Biochemist: The target is acylphosphatase from Methanoculleus, a small enzyme that hydrolyses acyl phosphates.

Its sequence is: MAFTGGAALPGIDKSPAAELMNMAVRVRVRISGLVQGVGFRWAVEDEAQAEGVTGWVRNLPDGRVEAVFEGDEVPVRRMVEFCRRGPARARVDDVEEVREEYSGEFEGFSIRR

The starting minibinder, 70 residues long, is: SKEKAEEILKEAIEVLKRGADKMNFREIRLVFFAFKENGYIEEARKFLKEAKKIGLPEEKIELLEEDLNQ

In silico complex, binder last:
Amino acid sequence: MAFTGGAALPGIDKSPAAELMNMAVRVRVRISGLVQGVGFRWAVEDEAQAEGVTGWVRNLPDGRVEAVFEGDEVPVRRMVEFCRRGPARARVDDVEEVREEYSGEFEGFSIRR
Amino acid sequence: SKEKAEEILKEAIEVLKRGADKMNFREIRLVFFAFKENGYIEEARKFLKEAKKIGLPEEKIELLEEDLNQ
Repeated sequence: MAFTGGAALPGIDKSPAAELMNMAVRVRVRISGLVQGVGFRWAVEDEAQAEGVTGWVRNLPDGRVEAVFEGDEVPVRRMVEFCRRGPARARVDDVEEVREEYSGEFEGFSIRR
Repeated sequence: SKEKAEEILKEAIEVLKRGADKMNFREIRLVFFAFKENGYIEEARKFLKEAKKIGLPEEKIELLEEDLNQ
């Protein structure tokens, strides 16, 4: 492969490509408990912006909070763990976590209605 | 007590007015949720109205009003 790849290592899948594929994930969470009206969405927005995670968070009509996180695996995992703890006045009873196909559609992180 | 809550509200509004140029939003949220979580809903509503007067963006006001109704 040195010939056709410009004599470089076969590294696109083993180096930069693997790094990119391993870094980009999308996770949806649905958070149950005493989680609305306690500043949860604001705390998630602050943390996502600090972590460089894109996506959104919203209140669901059934009393849950829902969020989608896109970004590098470690920051996104930190966001999910943040949701399991919740801000001081929340009580988090459960976090449903679903991995989804990364889309790259978000430019920042926002609270949605 | 209601009397103490009103005193705290007046002090919070004075602090809010001094910070108008920067709109320290995290501090505004802290005070707002402190009133709400301690059952001082009218004080939380009054504080939000004052925050609106000093320029807190309408989008943030609407979201905090949603929180107040939860």

What is the site like?

Structural biologist: It centres on the target's Trp42, in a helix that also carries Arg41, Glu45 and Asp46. Nearby are the loop from Gln36 to Gly39, strand residues Asn59 and Ile111, and loop residues Arg89 and Arg113. The binder faces this surface with helices 2 and 4. All the structures and mutation effects we discuss come from computational prediction, not measurement.

Biochemist: What happens with the binder mutations Arg29→Ile, Phe33→Val and Glu37→Tyr in helix 2, plus Leu63→Gly in helix 4?

Structural biologist: They are predicted to impair binding severely. Originally, binder Arg29, Phe33 and Leu63 surround target Trp42, while Glu37 rests against target Arg89. Smaller side chains probably leave the tryptophan poorly covered, but this design cannot be placed reliably, so its contacts are unknown.

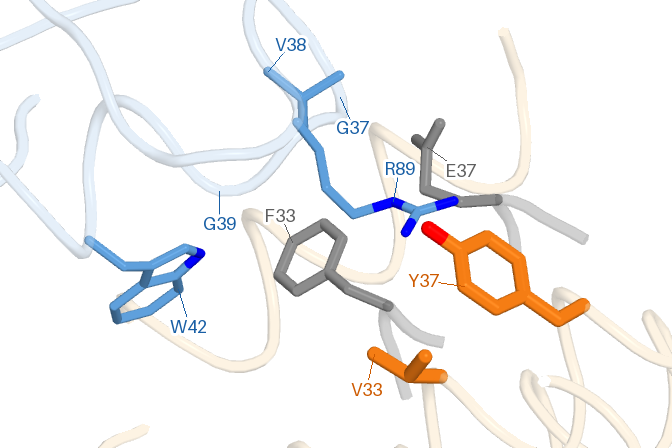
Glu37→Tyr and Phe33→Val overlaid on the earlier pose near target Trp42 and Arg89, with old side chains gray, new ones orange and target residues blue. In every panel, a dashed line is a polar contact in that particular model; the text follows the consensus of the predictions, so the two can differ.

Biochemist: How about Tyr40→Leu and Gly55→Pro in the loops, with Glu62→Asp and Asp67→Glu in helix 4?

Structural biologist: That design is predicted to impair binding. Neither loop position steadily contacts the target. The shorter Asp62 gives up a salt bridge and only grazes target Arg113. Glu67 keeps the bonds to target Arg41 and Trp42 and adds a hydrogen bond to the Gly39 backbone, so the contacts identify no clear culprit.

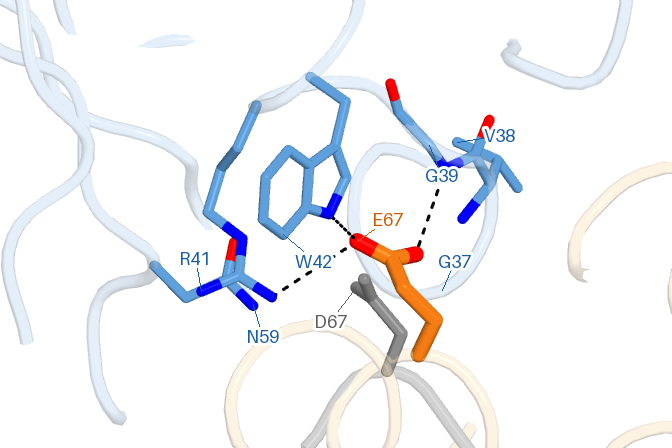
Asp67→Glu beside target Gly39, Arg41 and Trp42.

Biochemist: And Phe25→Tyr and Lys36→Met in helix 2, with Leu63→Val and Glu66→Arg in helix 4?

Structural biologist: Binding is predicted to be greatly impaired, with no dependable pose. Methionine cannot replace Lys36's side-chain hydrogen bond to the target's Gly37 backbone. Arg66 puts a positive charge where glutamate pairs with target Arg41 and Arg113. Either could hurt, as could altered packing on target Trp42.

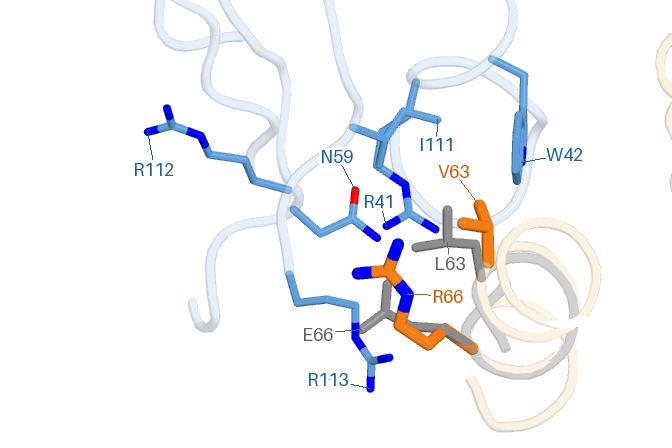
Leu63→Val and Glu66→Arg superimposed on the earlier pose near target Arg41, Trp42 and Arg113.

Biochemist: What do Arg29→Leu and Glu62→Lys do?

Structural biologist: They are predicted to impair binding sharply, leaving the binder's placement uncertain. Leucine cannot form Arg29's salt bridge with target Asp46, and lysine reverses the charge facing target Arg113. Lost charge pairing is a plausible cause.

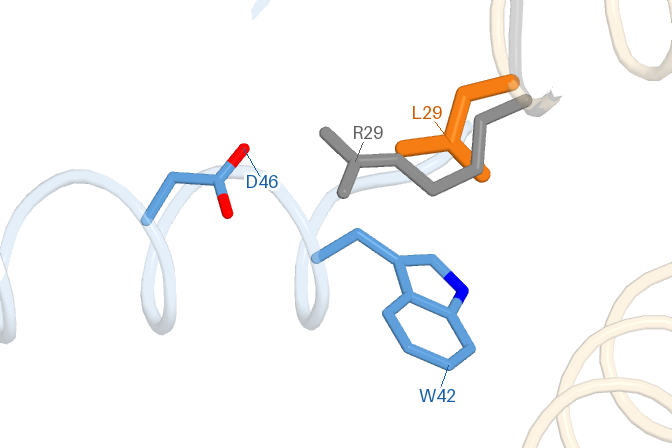
Arg29→Leu on the earlier pose, beside target Trp42 and Asp46.

Biochemist: What about Arg29→Ile, Lys36→Thr, Glu37→Gln and Asp67→Gln?

Structural biologist: A large impairment is predicted, and no trustworthy arrangement emerges. The design removes the charges that pair with target Asp46 and Arg41, and threonine may be too short to reach the target's Gly37 backbone. Their separate effects cannot be untangled.

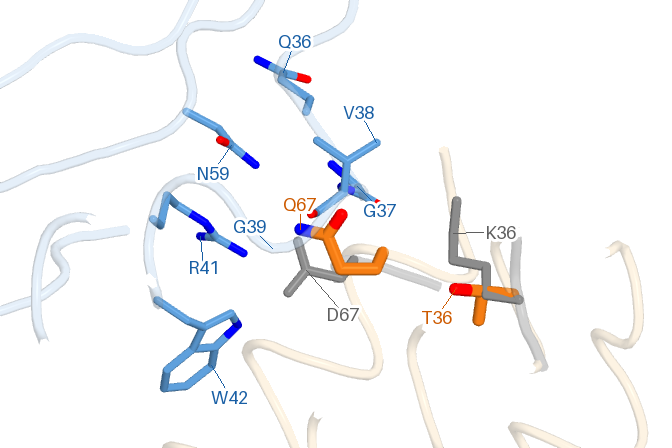
Asp67→Gln and Lys36→Thr overlaid on the earlier pose near target Gly37, Arg41 and Trp42.

Biochemist: Suppose the mutations are Arg29→Tyr and Asp67→Leu.

Structural biologist: These are predicted to impair binding heavily, with the pose unresolved. Binder Asp67 normally forms a salt bridge with target Arg41 and a hydrogen bond with Trp42. Leucine is similar in shape but can do neither, and tyrosine lacks Arg29's charge.

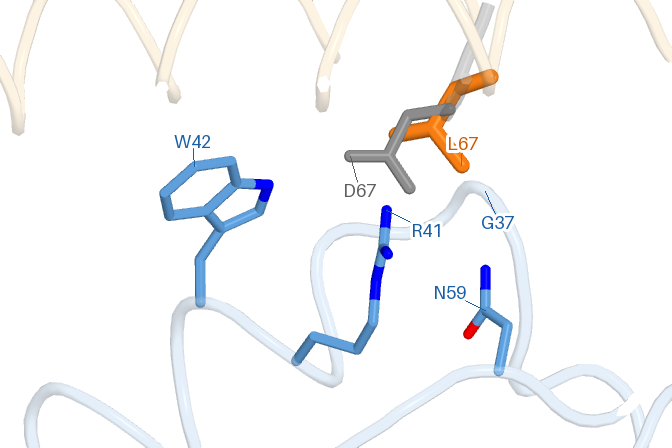
Asp67→Leu on the earlier pose, facing target Arg41 and Trp42.

Biochemist: How do Arg29→Trp and Glu37→Met fare?

Structural biologist: The pair is predicted to impair binding. Trp29 lies against target Trp42 and Ala43, and Met37 against target Val38 and Arg89. However, position 29 loses its bridge to target Asp46, and binder Leu63 its backbone hydrogen bond to target Arg41. The extra packing apparently does not compensate.

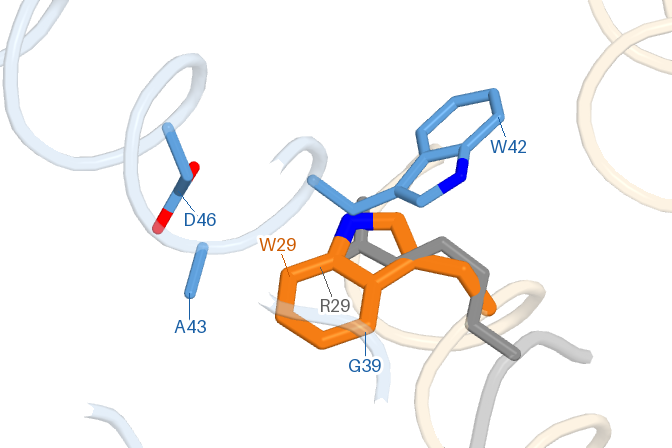
Arg29→Trp beside target Trp42, Ala43 and Asp46.

Biochemist: And Leu30→His in helix 2 with Lys60→Arg in helix 4?

Structural biologist: This design is predicted to improve binding and replaces the start as the running best. Arg60 stays against target Trp42 and adds a salt bridge to Glu45, perhaps helped by its longer reach. His30 brushes target Arg89, where leucine has no steady contact. Either mutation could be responsible, and both carry forward.

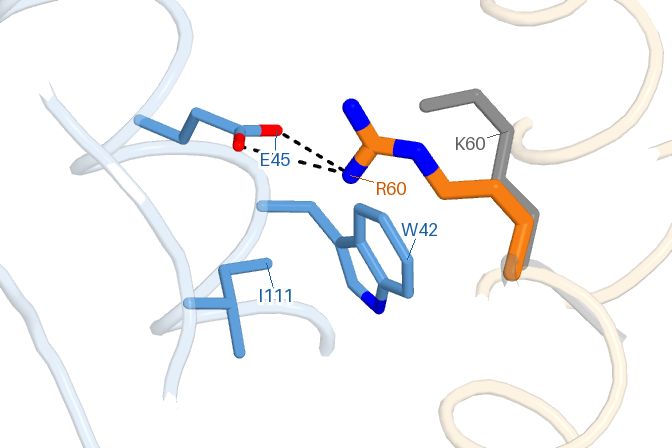
Lys60→Arg with target Trp42, Glu45 and Ile111.

Biochemist: On that background, what about Phe33→Leu and Asp67→Asn?

Structural biologist: They are predicted to impair binding greatly, and the complex has no reliable geometry. Phe33's ring spans target Val38, Gly39, Trp42 and Arg89, a surface leucine probably covers less well. Asparagine keeps aspartate's size but lacks the charge that complements target Arg41.

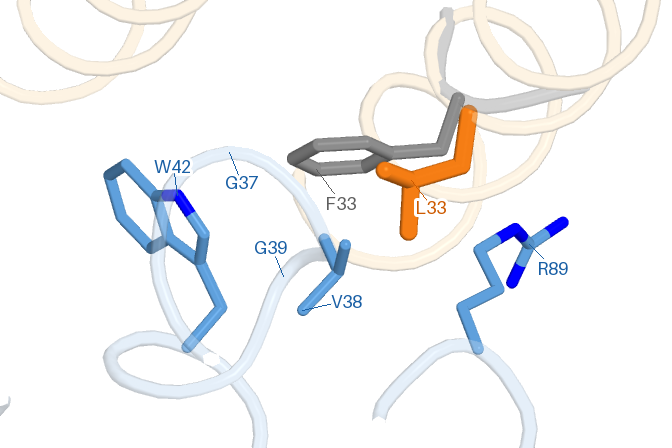
Phe33→Leu superimposed on the earlier pose among target Val38, Gly39, Trp42 and Arg89.

Biochemist: What follows from Phe33→Thr, Glu37→Trp, Glu66→Gln and Asp67→Thr?

Structural biologist: Severely impaired binding is the prediction, without a credible pose. The aromatic ring at 33 disappears, along with the acids that pair with target Arg89 and Arg41 in the running best. Packing and charge pairing probably suffer together.

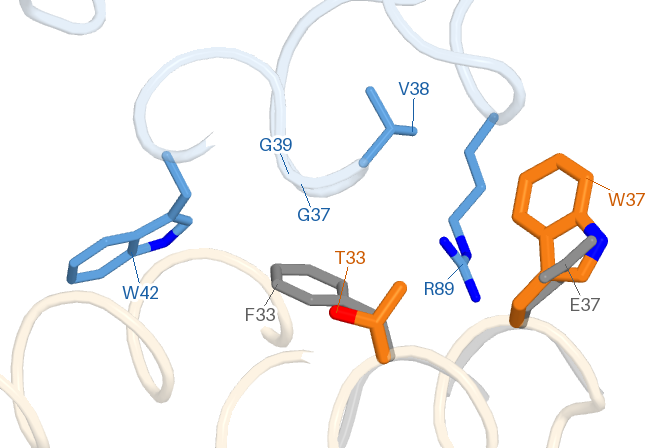
Glu37→Trp and Phe33→Thr on the earlier pose near target Trp42 and Arg89.

Biochemist: How about Ile8→Leu in helix 1, Ala20→Ile in a loop, Arg45→Glu in helix 3, and Glu62→Asp?

Structural biologist: Together they are predicted to improve binding, and all join the running best. Leu8 makes glancing contact with target Arg89, and Asp62 with target Arg113, which Glu62 no longer holds steadily in this background. Binder positions 20 and 45 have no lasting target contact before or after. The contacts don't really explain the gain.

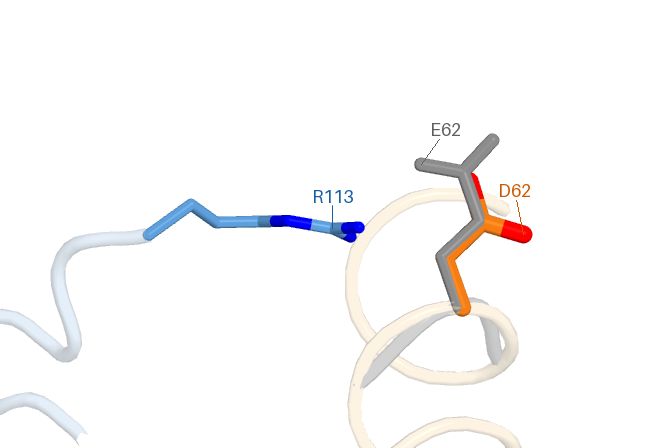
Glu62→Asp near target Arg113.

Biochemist: What of Phe33→Tyr, Lys36→Thr, Leu63→Gln and Asp67→Glu?

Structural biologist: That combination is predicted to impair binding sharply, and its placement is unreliable. Glutamine puts a polar group where Leu63 nestles against target Trp42 and Ile111. Tyrosine's hydroxyl might crowd the target's loop, while threonine may miss its Gly37 backbone.

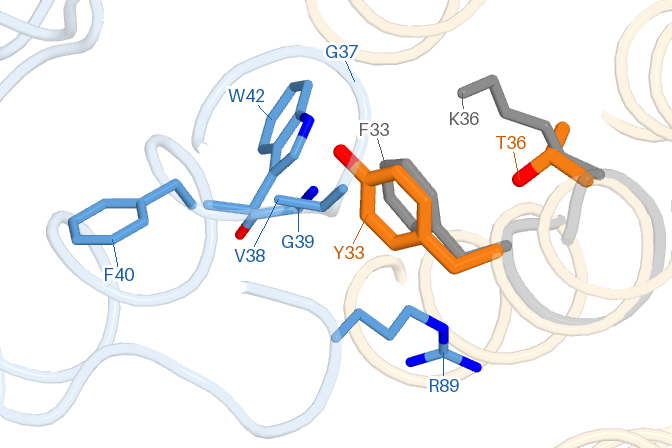
Phe33→Tyr and Lys36→Thr overlaid on the earlier pose near target Gly37, Val38, Gly39 and Trp42.

Biochemist: And Arg29→Val with Asn69→Ala, near the end of helix 4?

Structural biologist: Binding is predicted to be strongly impaired. Val29 still touches target Trp42, but the salt bridge to Asp46 is gone. Neither residue at binder position 69 steadily meets the target, so that lost bridge is the likelier cause.

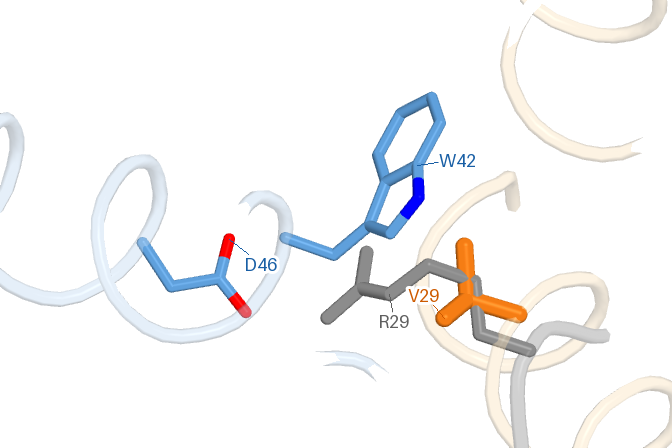
Arg29→Val beside target Trp42 and Asp46.

Biochemist: What happens with Leu9→Ala in helix 1 and Glu37→Gln?

Structural biologist: They are predicted to improve binding, and both enter the running best. Gln37 remains against target Arg89, exchanging a salt bridge for a hydrogen bond, so a neutral polar partner seems sufficient there. Position 9 has no steady target contact, though an indirect contribution is possible.

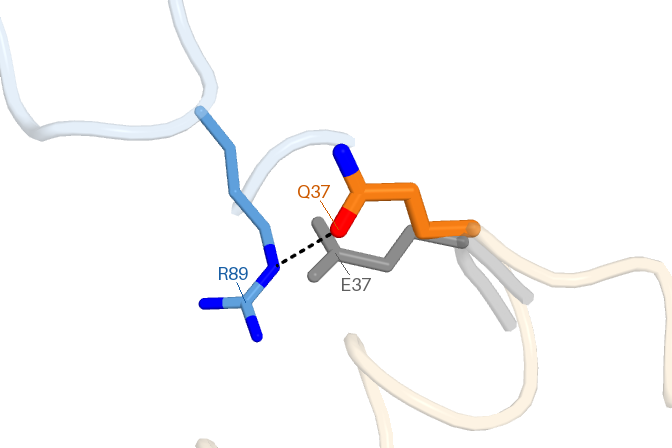
Glu37→Gln beside target Arg89.

Biochemist: What about Arg29→Val with Gln70→Leu at the binder's tail?

Structural biologist: This design is predicted to impair binding greatly. Leu70 lies against target Gln36 and Gly37, as glutamine does. Val29 again lacks the bridge to target Asp46, and binder Gln37 loses its hydrogen bond to target Arg89. The recurring loss with valine points toward position 29, without isolating it.

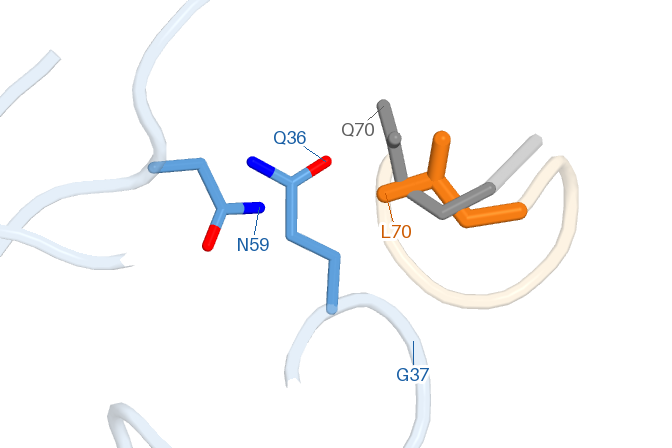
Gln70→Leu near target Gln36, Gly37 and Asn59.

Biochemist: How do His30→Asp and Asp67→Glu turn out?

Structural biologist: The prediction is a large impairment of binding. In the running best, His30 hydrogen-bonds to target Arg89; aspartate loses that contact despite its complementary charge. Glu67 retains the bonds to target Arg41 and Trp42, but binder Leu63's backbone bond to Arg41 and Phe33's contact with target Gly37 vanish. The longer acid may nudge its neighbours out of place.

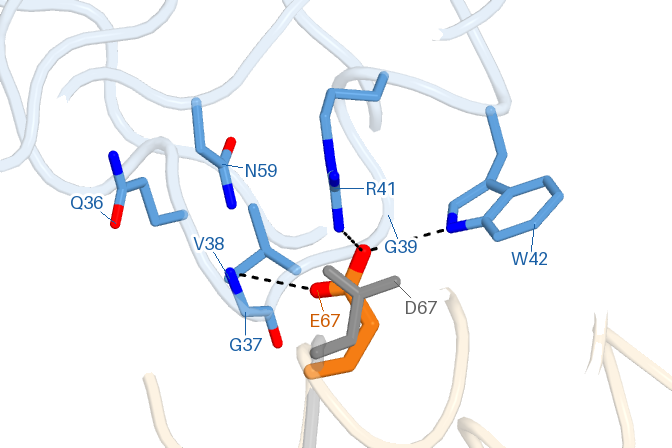
Asp67→Glu with target Gly37, Arg41 and Trp42.

Biochemist: And Phe25→Pro with Arg60→Lys?

Structural biologist: They are predicted to impair binding severely. Proline loses Phe25's contact with target Trp42 and may disturb helix 2, and binder Gln37's hydrogen bond to target Arg89 also goes. Lys60 preserves both the packing on target Trp42 and the bridge to target Glu45, so suspicion falls mainly on the proline.

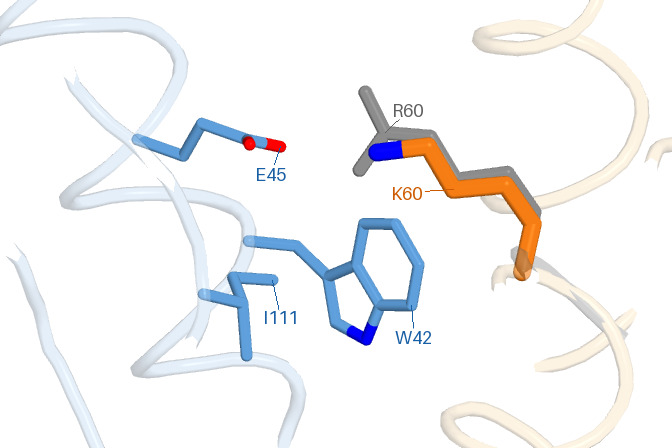
Arg60→Lys beside target Trp42, Glu45 and Ile111.

Biochemist: What do Leu63→Gln and Asp67→Trp give?

Structural biologist: Binding is predicted to be heavily impaired, with no convincing pose. Glutamine is probably a poor match for the nonpolar surfaces of target Trp42 and Ile111, while a bulky, neutral ring replaces the small acid facing target Arg41.

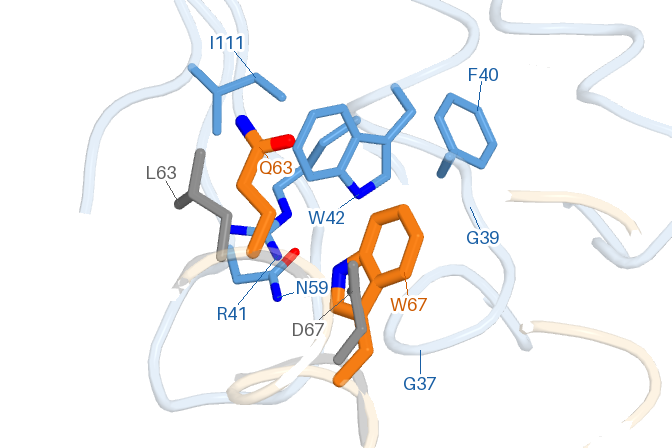
Leu63→Gln and Asp67→Trp on the earlier pose near target Arg41, Trp42 and Ile111.

Biochemist: How about Phe25→Trp and Asp67→Tyr?

Structural biologist: These are predicted to impair binding greatly, leaving the new contacts uncertain. Both enlarge side chains beside target Trp42, which may cause crowding, and tyrosine cannot supply the salt bridge to target Arg41.

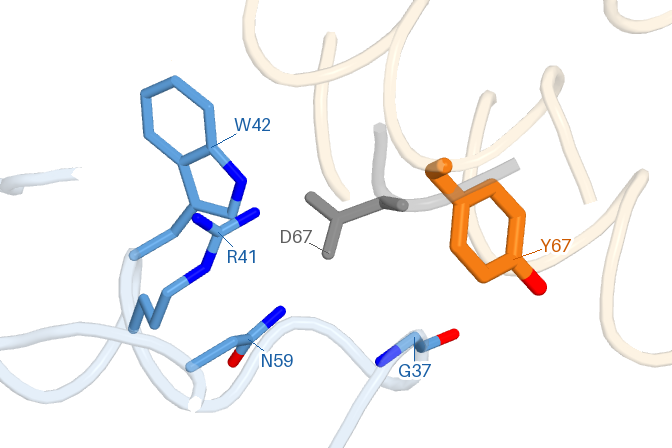
Asp67→Tyr superimposed on the earlier pose near target Gly37, Arg41 and Trp42.

Biochemist: Which design comes out best overall?

Structural biologist: The one carrying Ile8→Leu, Leu9→Ala, Ala20→Ile, Leu30→His, Glu37→Gln, Arg45→Glu, Lys60→Arg and Glu62→Asp. Together these are predicted to improve binding greatly over the start, and the interface is modelled with confidence.

Its sequence is: SKEKAEELAKEAIEVLKRGIDKMNFREIRHVFFAFKQNGYIEEAEKFLKEAKKIGLPEERIDLLEEDLNQ

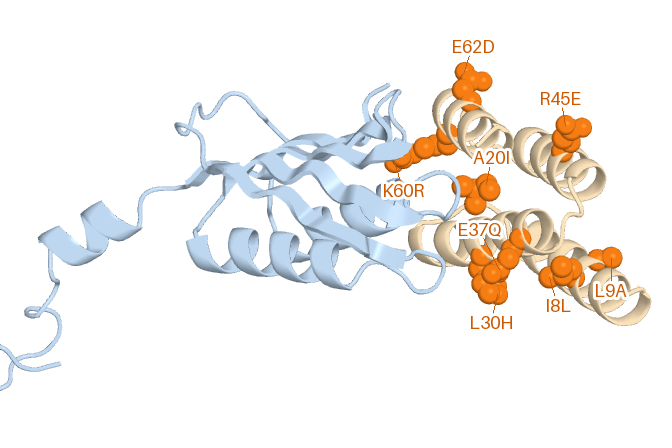
The whole final complex, with the target pale blue, the binder pale orange and side chains that differ from the start as orange spheres.

Biochemist: So what does this target want from a binder?

Structural biologist: The predictions favor enclosing target Trp42 with aromatic Phe25 and Phe33, aliphatic Leu63 and Leu64, and the long side chains of Arg29 and Arg60. Around that core, they favor matched charges: binder Arg26 and Arg29 for target Asp46, Arg60 for target Glu45, Asp62 for target Arg113, and Glu66 and Asp67 for target Arg41. Hydrogen bonds complete the rim, from binder His30 and Gln37 to target Arg89, and from Lys36 to the target's Gly37 backbone.

Biochemist: And what should a designer avoid?

Structural biologist: The predictions disfavor trading Arg29's charge for hydrophobic packing, shrinking Leu63 or making it polar, and placing positive charges opposite the target's arginines. Every design that replaces Phe25, Phe33 or Asp67 also fares worse, even with a close chemical relative. Because the mutations always come in groups, these preferences are inferences, but the favored pattern is a snug enclosure for the tryptophan, with a short acid at 67 and complementary polar partners around it.